The target is a type II toxin-antitoxin system RelE/ParE family toxin from Flavobacterium.

Target sequence: MRKLEFSERSLKEIRNTVDYLKVKWSERISDNFLKELKRNIDLIQINPELFPISEFEGLRKCVVSKQTSVFFIIKNNIVYIVSVFDTRQNPNKIKELKL

Starting antibody Fv, with its heavy (HC) and light (LC) chains each numbered sequentially: VH: EVQLVESGGGLVQPGGSLRLSCAASGFSFSNSRMNWVRQAPGKGLEWVGEIESKASSYTTHYAESVKGRFTISRDDSKNSLYLQMNSLKTEDTAVYYCARSGWLFNYEKIEFSSDNPWGQGTTVTVSS VL: DIVMTQTPLSLSVTPGQPASISCKSSQSLLYSDGYTYLNWVLQKPGQSPQRLIYEASTRDSGVPDRFSGSGSGTDFTLKISRVEAEDVGVYYCMQTLEGITFGQGTKLEIK

The structures described here and the effect of every mutation are computational predictions, not measurements.

## Trial 1: HC S53T

HC S53, in CDR-H2, hydrogen bonds to target E27 through both its side chain and its backbone. What happens when HC S53T adds a methyl group beside the hydroxyl?

The variant is predicted to bind far worse, so the starting design remains the template, the best design so far. The complex cannot be modelled reliably, which leaves the new contacts unknown. Threonine's branched side chain may be hard to fit so close to E27.

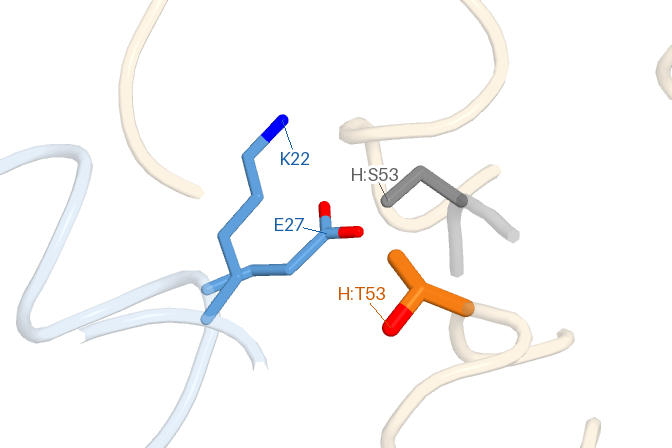
HC S53T is overlaid on the template's pose near target K22 and E27, with the old side chain in gray, the new one in orange and target residues in blue. Here and below, any dashes link polar atoms that lie close in one sampled model; the text counts only contacts that most of the models share.

## Trial 2: HC F112S

In CDR-H3, HC F112 rests against target L37, K38 and I41. How does the small, polar side chain of HC F112S fare there?

It is predicted to destabilize the complex greatly, and the template is unchanged. No dependable binding arrangement emerges. Serine probably cannot cover the greasy helix surface that the phenyl ring buries.

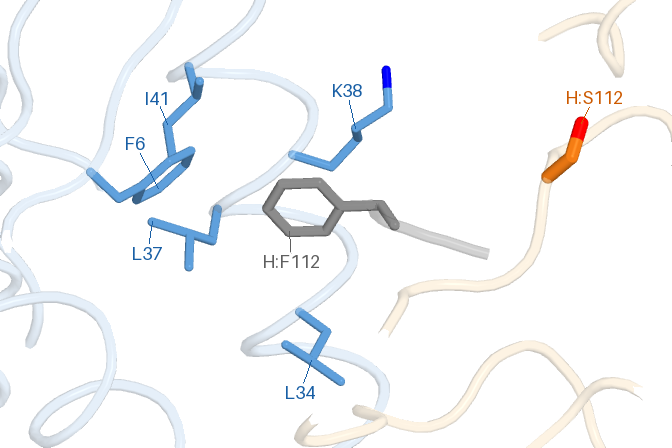
HC F112S is placed on the template's pose among target F6, L34, L37, K38 and I41.

## Trial 3: HC E52Y + HC S53T

HC E52 lies against target E27, although both are negatively charged, and HC S53 hydrogen bonds to that same glutamate. What does HC E52Y + HC S53T do?

The pair makes a much poorer predicted binder and is dropped. Its position on the target is uncertain. Since HC S53T is already very costly alone, the trial says little about tyrosine, except that it does not rescue the threonine.

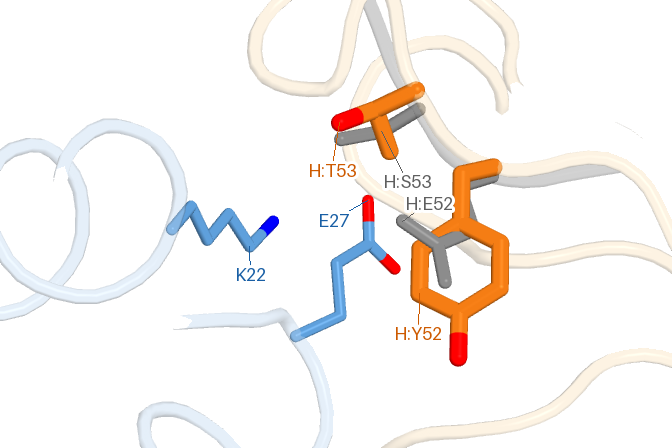
HC E52Y + HC S53T is superimposed on the template's pose beside target K22 and E27.

## Trial 4: HC E52L + HC S53T

HC E52L + HC S53T alters the same neighbors of target E27, now with an aliphatic side chain replacing the acid. How does this compare with the template?

Predicted binding is far worse here too, and the template stays. There is no trustworthy structure to inspect. Removing the like charge does not offset the threonine, and leucine's own effect cannot be separated in this pair.

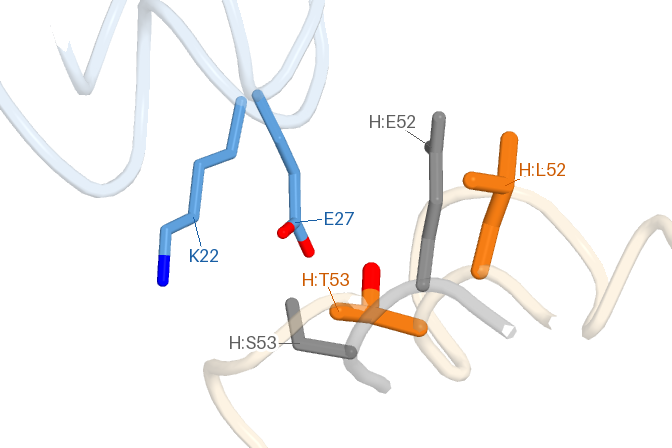
HC E52L + HC S53T appears on the template's pose with target K22 and E27.

## Trial 5: HC N31Y + HC I110G

The backbone of HC N31, in CDR-H1, hydrogen bonds to target K22, while HC I110, in CDR-H3, leans on target F6 and L11. What follows when HC N31Y + HC I110G enlarges one side chain and removes the other?

This variant is a better predicted binder and becomes the template. HC Y31 keeps the backbone bond, and HC G110 only grazes F6 and L11. Elsewhere, LC E55 loses both its salt bridge to target K35 and its closeness to the like-charged target E36. These contacts do not clearly explain the gain. Glycine might let the loop settle more comfortably, but neither mutation can be credited alone.

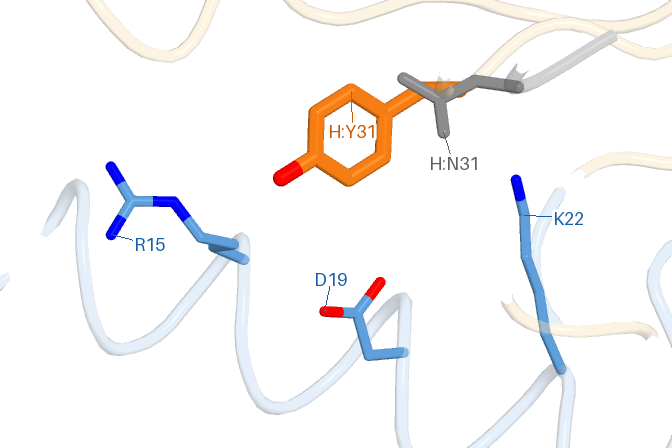
HC N31Y is shown with target R15, D19 and K22.

## Trial 6: HC E52L

HC E52 sits against the like-charged target E27. What does HC E52L do by itself, with HC S53 intact?

The mutation is predicted to destabilize the complex severely and is not kept. With no reliable placement of the antibody, the cause is unclear. The glutamate may help organize nearby polar groups, so an apparent charge conflict is not necessarily worth removing.

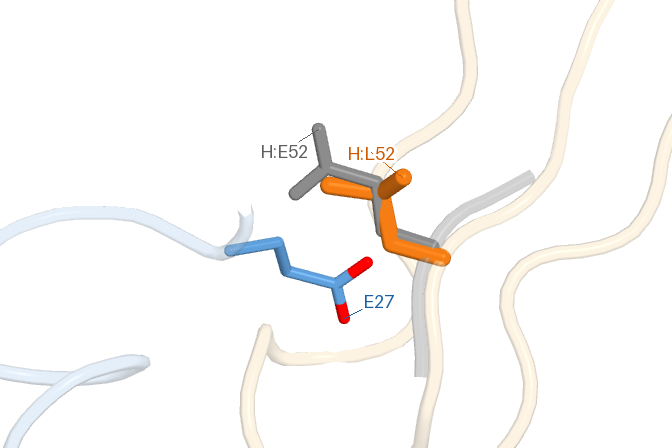
HC E52L is overlaid on the template's pose next to target E27.

## Trial 7: HC R33K + HC A55P

In the template, HC R33 of CDR-H1 forms salt bridges with target E27 and D31, and HC A55 of CDR-H2 touches target K22. What is the effect of HC R33K + HC A55P?

The variant is predicted to bind worse, so the template stands. HC K33 loses the salt bridges and hardly reaches E27, while HC P55 still meets K22. Lysine lacks the reach and the broad, forked tip of arginine, which plausibly matters here, although proline could also strain its loop.

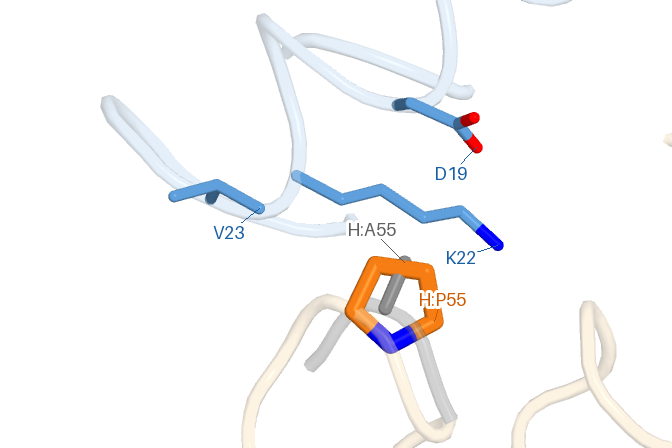
HC A55P is shown beside target D19, K22 and V23.

## Trial 8: HC E108R

HC E108 lies in CDR-H3 and makes no consistent contact with the target. Does reversing its charge with HC E108R matter?

It does: the result is a far poorer predicted binder, and it is set aside. The modelled complex is too uncertain to read, and direct contacts offer no explanation. Arginine might disturb the loop's shape or be repelled by the target's many basic residues.

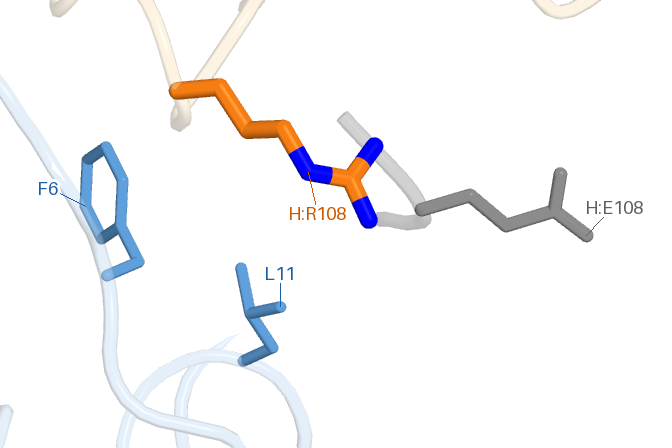
HC E108R is placed on the template's pose with target F6 and L11.

## Trial 9: HC G102Q + LC Y37W

HC G102, in CDR-H3, just brushes target D31, and LC Y37, in CDR-L1, lies against target R28. How does the interface respond to the extra bulk of HC G102Q + LC Y37W?

The pair is predicted to bind much worse, and neither mutation is retained. HC Q102 only skims target E27 and D31, and LC W37 still contacts R28. LC E55 regains its salt bridge to target K35, but LC Y35 loses its hydrogen bond and packing with target E36. Either larger residue may be shifting the light chain.

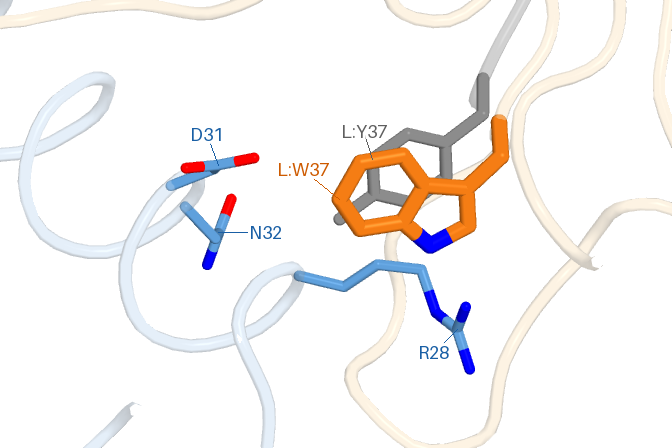
LC Y37W is shown with target R28, D31 and N32.

## Trial 10: HC R33K + HC S53D

HC R33 pairs with target E27 and D31, while HC S53 hydrogen bonds to target K22 and E27 in this template. What comes of HC R33K + HC S53D?

Together they are predicted to destabilize the complex strongly, leaving the template as it is. No credible binding geometry is found. Aspartate would put a negative charge beside E27 just as lysine loosens the salt bridges, though the share of each is unknown.

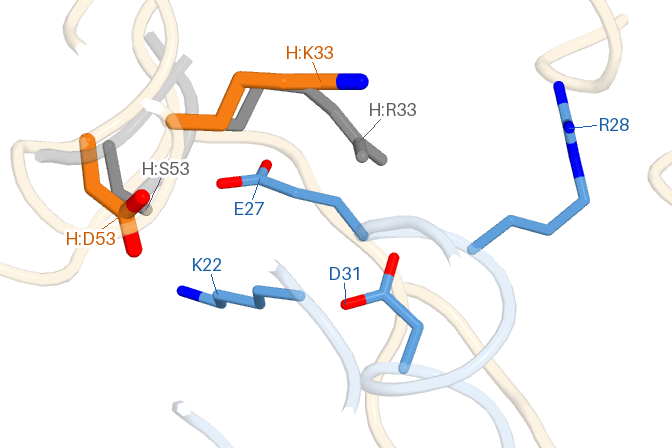
HC R33K + HC S53D is superimposed on the template's pose near target K22, E27, R28 and D31.

## Trial 11: LC Y35L

LC Y35, in CDR-L1, lies across target N32 and E36 and hydrogen bonds to E36. What happens when LC Y35L trades its ring for an aliphatic group?

This is a much poorer predicted binder, so tyrosine stays. LC L35 reaches N32 but no longer E36. HC F105 gains contact with target L34, and LC E55 meets target K35 in a salt bridge, yet these do not compensate. Tyrosine's length and hydroxyl seem important for holding E36.

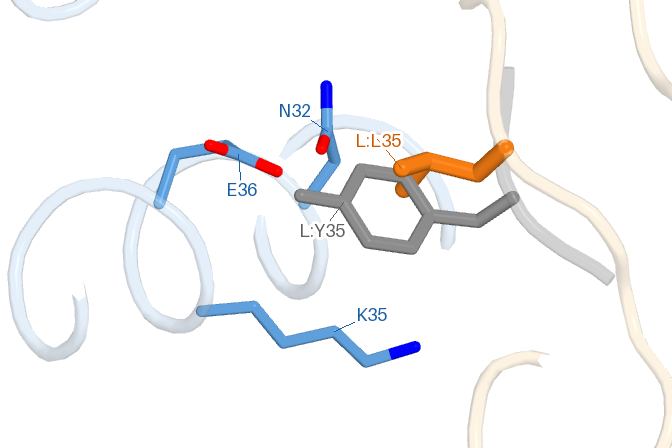
LC Y35L is shown alongside target N32, K35 and E36.

## Trial 12: LC L97W

LC L97, in CDR-L3, hydrogen bonds to target R28 through its backbone. What does the larger side chain of LC L97W change?

It is predicted to stabilize the complex and joins the template. LC W97 makes the same backbone bond, so the contacts do not account for the improvement. The indole may help steady the loop that meets R28.

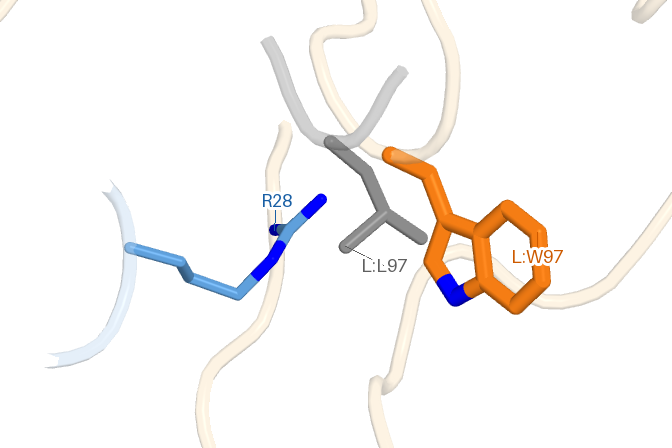
LC L97W is shown next to target R28.

## Trial 13: HC S56K + LC Y31D

HC S56, in CDR-H2, touches and hydrogen bonds to target E27, and LC Y31, in CDR-L1, rests on target R28. How does HC S56K + LC Y31D fare, with an opposite charge placed near each target residue?

The variant is predicted to bind far worse and is discarded. Neither salt bridge forms. HC K56 instead lies against target K22 and hydrogen bonds to its backbone, while LC D31 has no lasting target contact. LC W97 gains packing against R28, but HC E52 and HC S53 lose their packing and hydrogen bonds, respectively, with E27. Disruption around E27 is a likely cause, although the missing LC ring may contribute.

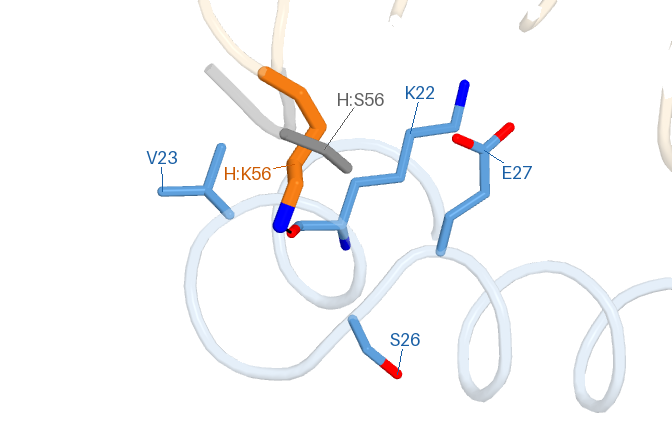
HC S56K is shown with target K22, V23, S26 and E27.

## Trial 14: LC Y37F

LC Y37 sits against target R28. What is the effect of LC Y37F, which removes only its hydroxyl?

Small as it is, the change gives a far poorer predicted binder, and the template keeps tyrosine. LC F37 still contacts R28, but nearby LC Y35 loses its hydrogen bond to target E36. That bond also disappears in the variant carrying LC Y37W, suggesting that the hydroxyl of LC Y37 helps position CDR-L1.

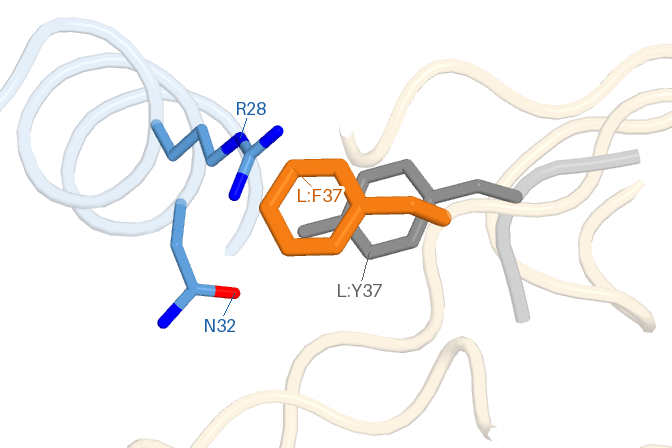
LC Y37F is shown beside target R28 and N32.

## Trial 15: HC G110I + LC D33N

HC G110 scarcely meets target F6 and L11, and LC D33, in CDR-L1, hydrogen bonds to target N32. What happens when HC G110I + LC D33N restores the original isoleucine and neutralizes the aspartate?

The combination is predicted to destabilize the complex greatly and is not adopted. Its contacts cannot be assigned with confidence. The result fits a preference for glycine at HC 110, but the lost charge at LC 33 could equally be responsible.

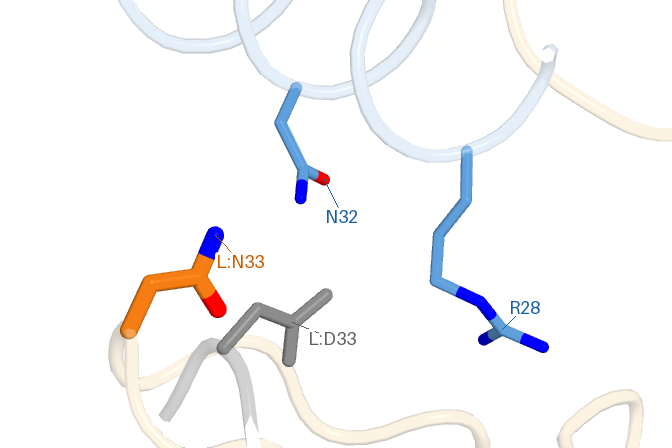
LC D33N is overlaid on the template's pose near target R28 and N32.

## Trial 16: HC Y31D

In the current template, HC Y31 hydrogen bonds to target R15 and D19, lies against target V18 and D19, and bonds to target K22 through its backbone. How does a short acid compare, in HC Y31D?

The variant is predicted to bind better and becomes the template. HC D31 gives up the ring's contacts, keeps the backbone bond and forms a salt bridge with R15. HC F112 also gains contact with target L34, and LC Y35 with target K35. Charge pairing with R15 probably outweighs the lost packing.

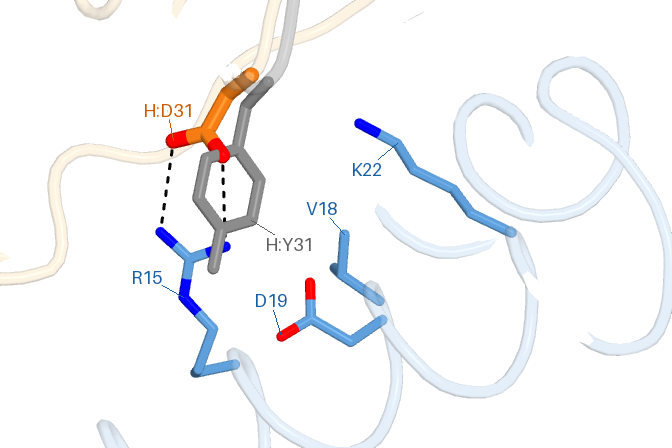
HC Y31D is shown with target R15, V18, D19 and K22.

## The best design

The best design carries HC N31D + HC I110G + LC L97W relative to the start. It is a far better predicted binder than the starting design, and its interface is modelled with confidence.

Final sequence: VH: EVQLVESGGGLVQPGGSLRLSCAASGFSFSDSRMNWVRQAPGKGLEWVGEIESKASSYTTHYAESVKGRFTISRDDSKNSLYLQMNSLKTEDTAVYYCARSGWLFNYEKGEFSSDNPWGQGTTVTVSS VL: DIVMTQTPLSLSVTPGQPASISCKSSQSLLYSDGYTYLNWVLQKPGQSPQRLIYEASTRDSGVPDRFSGSGSGTDFTLKISRVEAEDVGVYYCMQTWEGITFGQGTKLEIK

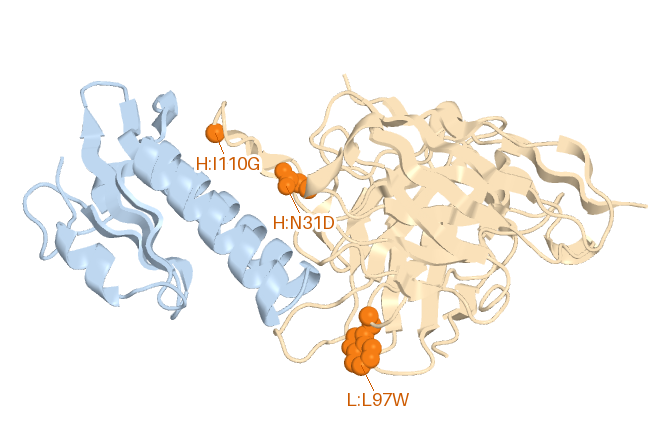
The whole final complex is shown with the target in pale blue, the binder in pale orange and the side chains that differ from the start as orange spheres.

## What this target wants from a binder

The predictions favor aromatic CDR-H3 side chains over the target's hydrophobic surface. HC F112 covers target L34, L37, K38 and I41, and serine is a poor substitute. HC W103, F105 and Y107 extend this cover to target residues including F6, L11, I14 and K35, although no trial varies them.

Around target E27 and D31, the favored arrangement is polar and precise: arginine at HC 33, glutamate at HC 52 and small serines at HC 53 and 56. An acid at HC 31 suits target R15. On the light chain, the predictions favor tyrosine at LC 35 for target E36, and tyrosines at LC 31 and 37 with tryptophan at LC 97 around target R28. Glycine at HC 110 belongs to the best design, but like HC R33, HC S56 and LC Y31, it is tested only in pairs.

The predictions argue against threonine at HC 53, leucine at HC 52, a positive charge at HC 108, and losing the tyrosine hydroxyl at LC 35 or 37. Even conservative substitutions can sharply weaken predicted binding to this target, so the modelled hydrogen bonds to its E27 and E36 are worth preserving.